# Designing a minibinder for a Streptomyces protein

The target is a peptidoglycan binding-like domain-containing protein from Streptomyces.

Target sequence: MSMRTKAVLAMTAVALSGGLAAAPAASAATSSAAAAPVGAATTYSCSVYWHETTNYAGYTAGYSWAWNDVVSPGHVGDRTAEVQCLLKFWGYNPGTVDGIYGDKTTAAVKSFQSDNGLTKDGSVGPQTWPVLRAGYKK

Starting binder: VLSFSELVMRFARLLRESGGKVSDEQIEAFAKMAPPEYAKRRVKFFRRIRKKEAERLAAEAAAQ

Backbone model:
Amino acid sequence: MSMRTKAVLAMTAVALSGGLAAAPAASAATSSAAAAPVGAATTYSCSVYWHETTNYAGYTAGYSWAWNDVVSPGHVGDRTAEVQCLLKFWGYNPGTVDGIYGDKTTAAVKSFQSDNGLTKDGSVGPQTWPVLRAGYKK
Amino acid sequence: VLSFSELVMRFARLLRESGGKVSDEQIEAFAKMAPPEYAKRRVKFFRRIRKKEAERLAAEAAAQ
Repeated sequence: MSMRTKAVLAMTAVALSGGLAAAPAASAATSSAAAAPVGAATTYSCSVYWHETTNYAGYTAGYSWAWNDVVSPGHVGDRTAEVQCLLKFWGYNPGTVDGIYGDKTTAAVKSFQSDNGLTKDGSVGPQTWPVLRAGYKK
Repeated sequence: VLSFSELVMRFARLLRESGGKVSDEQIEAFAKMAPPEYAKRRVKFFRRIRKKEAERLAAEAAAQ
């Protein structure tokens, strides 16, 4: 659907931004193998926009339109990338936007929940999605 | 008392219906509809939502 189409455009832009130096992480040992070369990181790009459907309106990165699904630590996939992009949109740091709901993403969700008086459970479900999307049911 | 998710949904709808014209007084009133221990943080988040809406409207106007 068209949400993925916008995400695809953003994905191409991300490839340019990966780099710096820092293969981050990567840690010294791997950095020399990939340090300068193109493609050091493969990540989702984040381009957050306002989206409206018949039933909902809210912000999205185009990777998922979930409003009622629970996305929890350990999840891998597009719904986690959606969470990670929306966290960055609000100024939180989920770590690499790789679709992997790891410790940094969990901590960022908990910080978002704590800052907003939500249950601080580290998962994104029906109580957190509307806040994360700053949206509403139509 | 409303859940915070319901409160955000009501605020977001008001913001859209008003064309982004929600006053600081209205933001404070919304923040008080839920338990008071997070009222300051709710005010901050509603102000951020209003700012994002203003940025979106300005970007749309510039693209026209």

All structures and binding outcomes here are computed predictions that await experimental testing.

## A12K, R16A and K52V

Problem: Binder A12 touches target G135, R16 meets target W50 and Y136 and salt-bridges E52, and K52 lies against target F89 and W90. Following A12K, R16A and K52V, how does binding compare with the starting design?

Solution: Predicted binding is far worse, so the start remains the incumbent, the best design so far. The binder shifts: K12 meets target W50, A16 loses steady contact, and V52 keeps only target F89. Lysine may be too large for position 12.

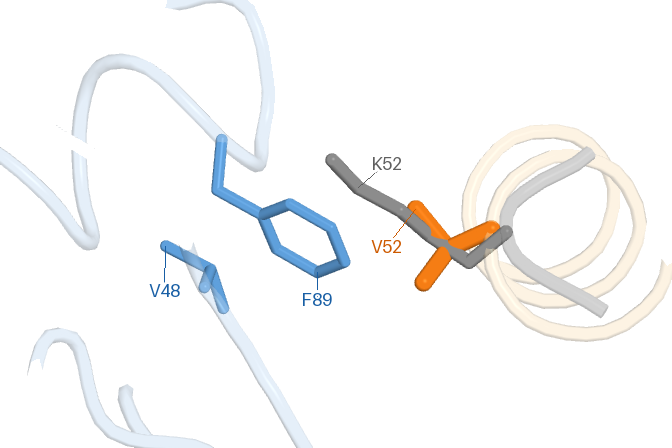
K52V beside target V48 and F89, with the old binder overlaid on the new pose (old side chain gray, new orange, target blue). Each close-up shows one of several predicted models, with close polar atoms joined by dashes; the text follows the consensus of the predictions, so the two can differ.

## V8T and I49K

Problem: Binder V8 rests on target V131 and A134, and I49 on target W90 and A134. Would the V8T, I49K variant bind more weakly than the incumbent, or more strongly?

Solution: Much more weakly, by prediction, and no reliable binding arrangement emerges. Polar and charged groups probably suit this hydrophobic patch poorly.

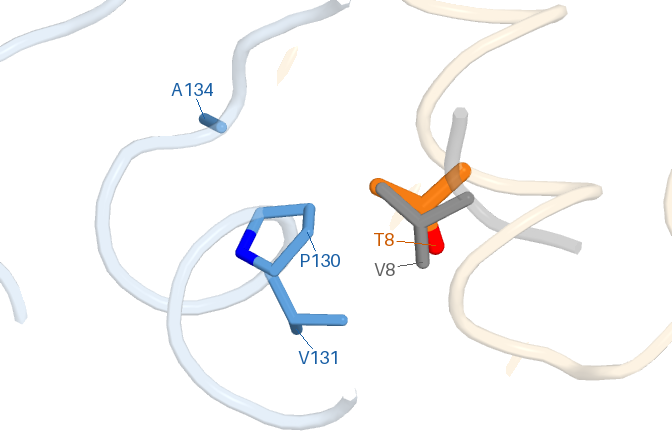
V8T beside target P130, V131 and A134.

## S3A, S5F and F45H

Problem: Binder S3 grazes target Q127, S5 rests against it, and F45 sits among target W90, F112, N116 and V131. Characterise the binding outcome of S3A, S5F and F45H.

Solution: Severely impaired binding is predicted, with the binder's placement uncertain. Histidine may be too polar for this largely hydrophobic site, or phenylalanine too bulky at position 5.

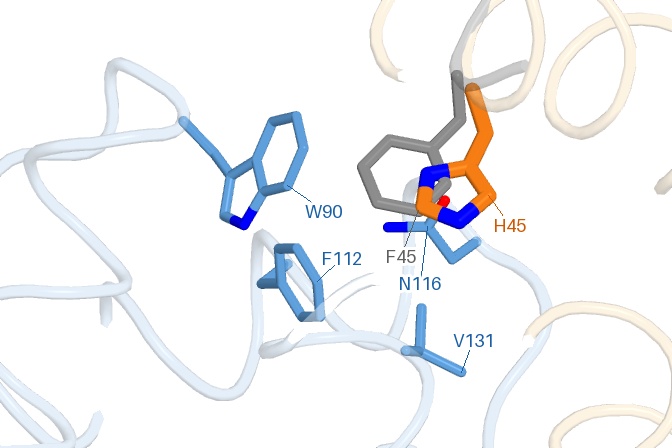
F45H among target W90, F112, N116 and V131, overlaid on the earlier pose.

## M9F, K52L and E53T

Problem: Binder M9 touches target P130 and Y136, K52 meets target F89 and W90, and E53 brushes target Y59. Do M9F, K52L and E53T loosen the binder's hold?

Solution: Yes, the modelled hold is greatly reduced. Yet F9 adds target W67, G135 and K137, while L52 and T53 keep the same partners. These contacts do not explain the loss.

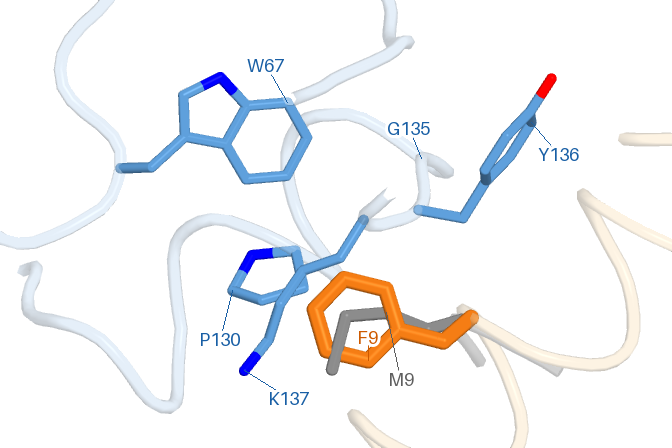
M9F with target W67, P130, G135, Y136 and K137.

## F4Y and R41S

Problem: Binder F4 touches target N116 and V131, while R41 salt-bridges target D115 and hydrogen-bonds to the S114 backbone. Following F4Y and R41S, how does binding compare with the incumbent?

Solution: Predicted binding is comparable, and the incumbent stays. Y4 adds a hydrogen bond to target N116 and contact with L118, while S41 bonds to the target's D115 backbone. These gains may offset the lost salt bridge, or neither change may matter much.

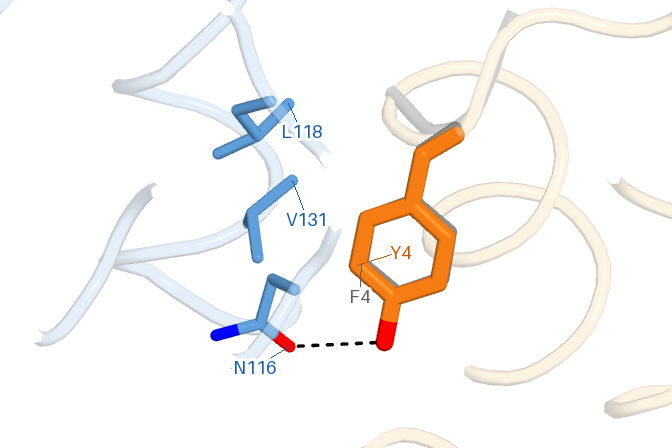
F4Y beside target N116, L118 and V131.

## R13K and K52L

Problem: Binder R13 touches target Y136 and hydrogen-bonds to the K137 backbone, while K52 meets target F89 and W90. Would the R13K, K52L variant bind more weakly or more strongly?

Solution: Probably neither: the predictions are roughly equal, and the incumbent stands. K13 keeps target Y136 but loses the hydrogen bond, and L52 adds target Y59. Leucine can plausibly replace lysine's hydrocarbon stem against these aromatic rings.

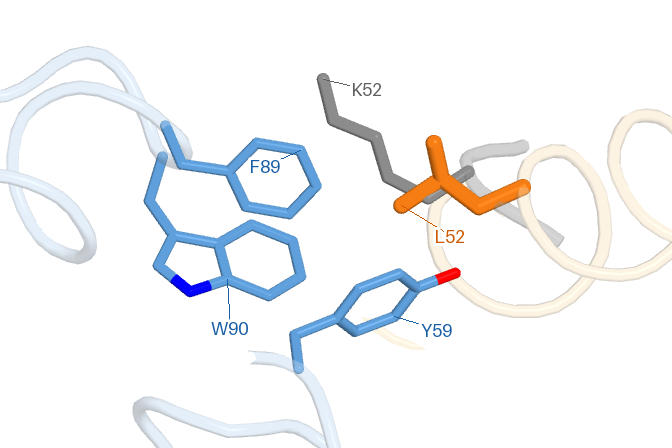
K52L against target Y59, F89 and W90.

## V8W, A12S and R56M

Problem: Binder V8 contacts target V131 and A134, A12 meets target G135, and R56 lies on target W50. Characterise the outcome of V8W, A12S and R56M.

Solution: Computed binding is greatly impaired. W8 adds a hydrogen bond to the target's P130 backbone, S12 keeps target G135, and M56 moves to target Y59 and F89. Binder R16 and R41 lose their salt bridges and F45 leaves target W90, suggesting that the bulky tryptophan disturbs the wider fit.

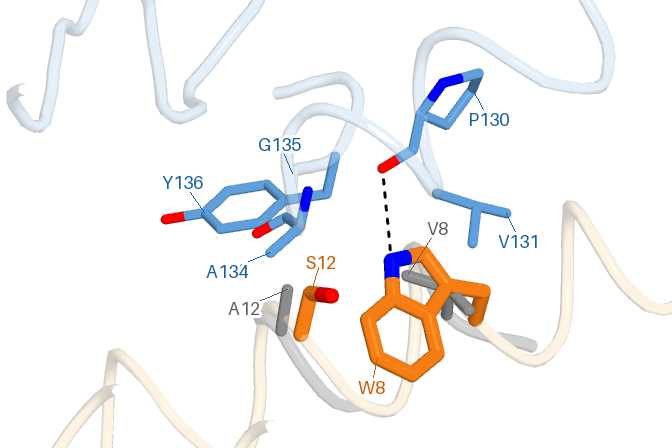
V8W and A12S near target P130, V131, A134 and G135.

## F4Y, S5T and I49M

Problem: Binder F4 touches target N116 and V131, S5 meets target Q127, and I49 contacts target W90 and A134. Do F4Y, S5T and I49M reduce the hold?

Solution: No, the predicted hold becomes firmer, and this variant becomes the incumbent. Y4 hydrogen-bonds to target N116 and reaches L118, while M49 keeps only target A134. T5 hydrogen-bonds to the backbone and side chain of target Q127 and touches P130 and V131. Threonine's hydroxyl and methyl seem suited to this mixed surface, although its contribution is not isolated.

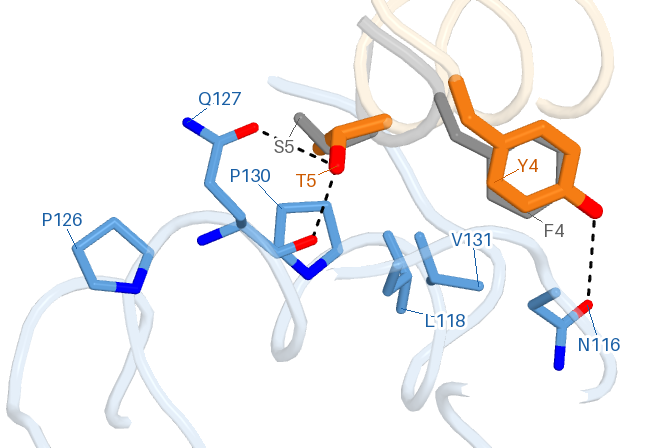
S5T and F4Y with target N116, L118, Q127, P130 and V131.

## R42A and R48K

Problem: Binder R42 has no lasting target contact, and R48 leans on target W90. Following R42A and R48K, how does binding compare with the incumbent?

Solution: The variant is predicted to bind better, and both substitutions carry forward. A42 stays off the target, K48 keeps target W90, and binder M49 now reaches that ring too. The smaller lysine may allow closer packing there.

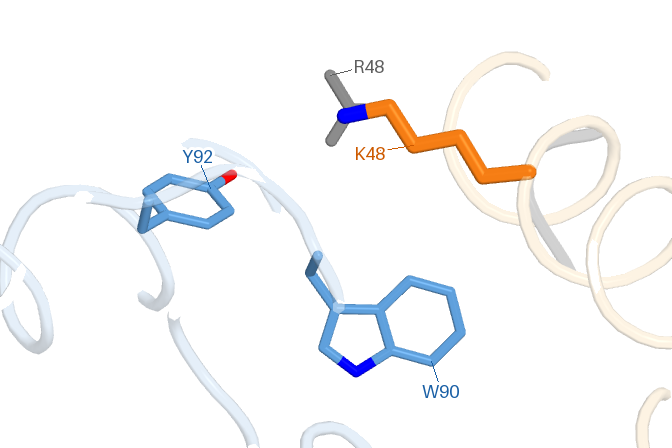
R48K beside target W90 and Y92.

## M9W and F45I

Problem: Binder M9 lies along target P130, Y136 and K137, and F45 nestles among target W90, F112, N116 and V131. Would the M9W, F45I variant bind more weakly or more strongly?

Solution: Far weaker binding is expected, and the modelled complex is unreliable. Tryptophan may crowd position 9, and isoleucine may fail to fill the space left by phenylalanine.

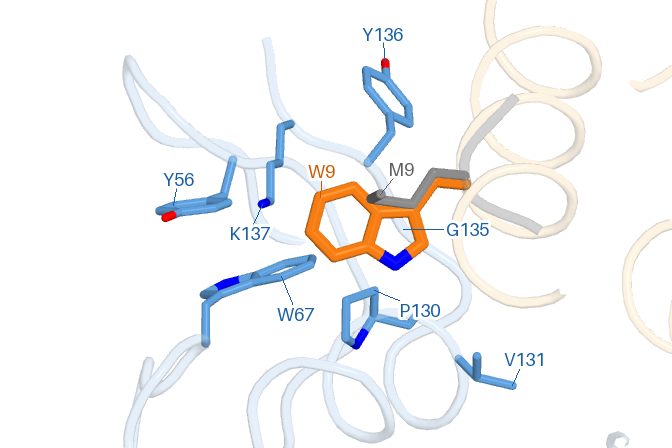
M9W near target W67, P130, Y136 and K137, overlaid on the earlier pose.

## S3D and A12R

Problem: Binder S3 skims target Q127, and A12 sits against target G135. Characterise the outcome of S3D and A12R.

Solution: Predicted binding is impaired. D3 remains peripheral, while R12 spreads onto target W50, A134 and Y136. Binder R16 gains a hydrogen bond to target Y136 but loses W50, so the arginines may compete for space.

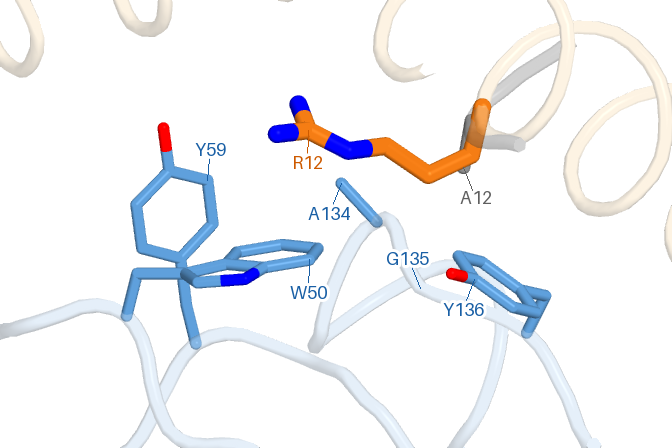
A12R with target W50, A134, G135 and Y136.

## L14Y and R16Q

Problem: Binder L14 makes no consistent target contact, while R16 touches target W50 and Y136 and pairs with E52. Do L14Y and R16Q weaken the hold?

Solution: No, the computed hold is firmer, making this the incumbent. Q16 keeps target W50 and Y136 without the salt bridge, which therefore seems dispensable. Y14 stays off the target, and the contacts leave the gain unexplained.

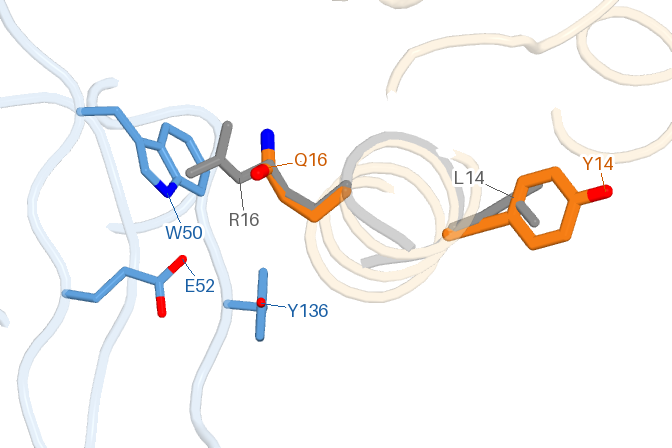
R16Q and L14Y, shown with target W50, E52 and Y136.

## Y38Q and K40G

Problem: Binder Y38 rests on target G117, and K40 lacks a regular target partner. Following Y38Q and K40G, how does binding compare?

Solution: Modelled binding is comparable, so neither substitution is kept. G40 remains uninvolved, while Q38 hydrogen-bonds to the target's G117 backbone, perhaps compensating for the lost ring contact.

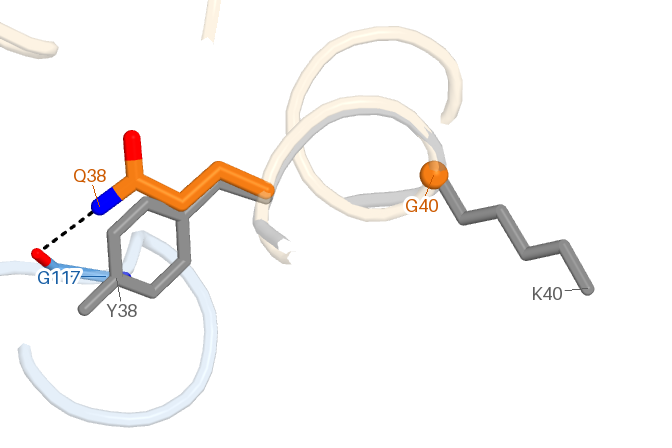
Y38Q and K40G, shown with target G117.

## T5K, F45L and E53R

Problem: Binder T5 hydrogen-bonds to target Q127, F45 contacts target W90, F112, N116 and V131, and E53 grazes target Y59. Would the T5K, F45L, E53R variant bind more weakly or more strongly?

Solution: Much more weakly, the prediction suggests, with no dependable placement on the target. Lysine probably cannot reproduce threonine's compact fit, and leucine, though hydrophobic, lacks phenylalanine's flat ring.

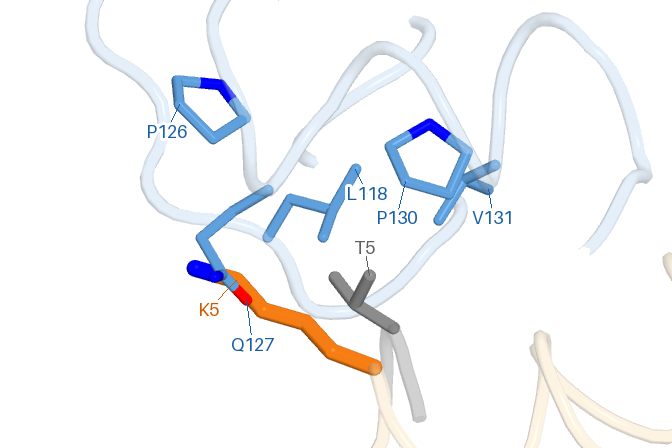
T5K near target Q127, P130 and V131, overlaid on the earlier pose.

## Y38Q and R41S

Problem: Binder Y38 touches target G117, while R41 contacts target D115 and hydrogen-bonds to the S114 backbone. Characterise the outcome of Y38Q and R41S.

Solution: Predicted binding is essentially unchanged, and the incumbent stays. Q38 and S41 hydrogen-bond to the backbones of target G117 and D115, respectively. This stretch of backbone apparently accepts various polar partners.

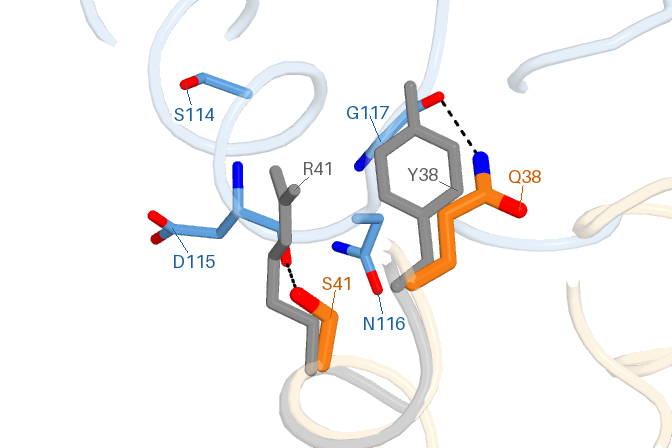
R41S and Y38Q along target S114, D115, N116 and G117.

## V8A, A12G and Y38E

Problem: Binder V8, A12 and Y38 touch target V131, G135 and G117, respectively. Do V8A, A12G and Y38E reduce the hold?

Solution: Yes, the predicted hold falls sharply, and the binding geometry is uncertain. Smaller side chains may remove useful packing, glycine may destabilise the helix, and glutamate may be repelled by target D115.

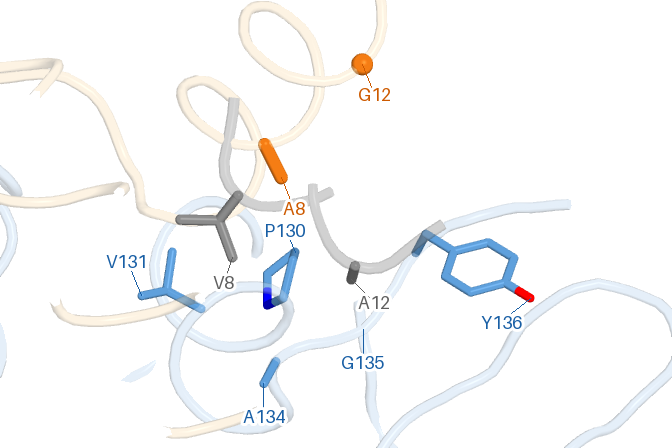
V8A and A12G near target V131, A134 and G135, overlaid on the earlier pose.

## What this target wants

The best design carries F4Y, S5T, L14Y, R16Q, R42A, R48K and I49M. It is predicted to bind far better than the start, with a confidently modelled interface.

Final binder: VLSYTELVMRFARYLQESGGKVSDEQIEAFAKMAPPEYAKRAVKFFRKMRKKEAERLAAEAAAQ

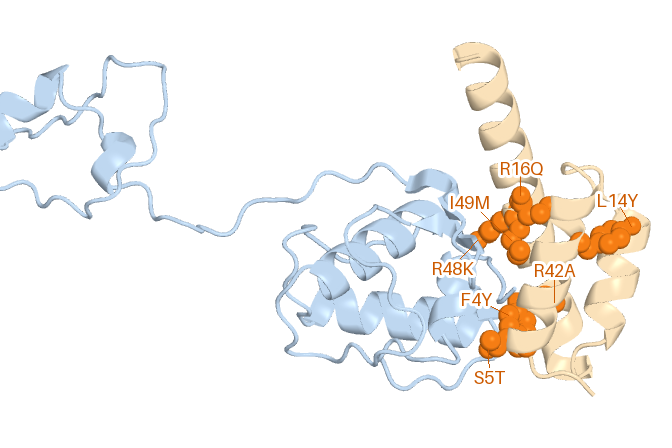
The final complex, with the target pale blue, the binder pale orange and side chains that differ from the start as orange spheres.

Because the substitutions come in groups, preferences at single positions are inferences. On the binder's first helix, the predictions favor Y4 and T5, which combine packing with hydrogen bonds to target N116 and Q127. They also favor compact V8 against target V131, flexible M9 along target P130 and Y136, small A12 against target G135, and Q16 beside target W50 and Y136.

On the third helix, they favor aromatic F45 among target W90, F112 and V131, with the long side chains of binder K48, M49 and K52 around target W90. Binder positions 38 and 41 tolerate neutral polar replacements that bond to the target backbone.

The predictions argue against large rings at binder positions 5, 8 and 9, lysine at 5 or 49, and replacing V8, A12 or F45. Overall, they favor a close, mostly hydrophobic fit over simply adding contacts or preserving salt bridges.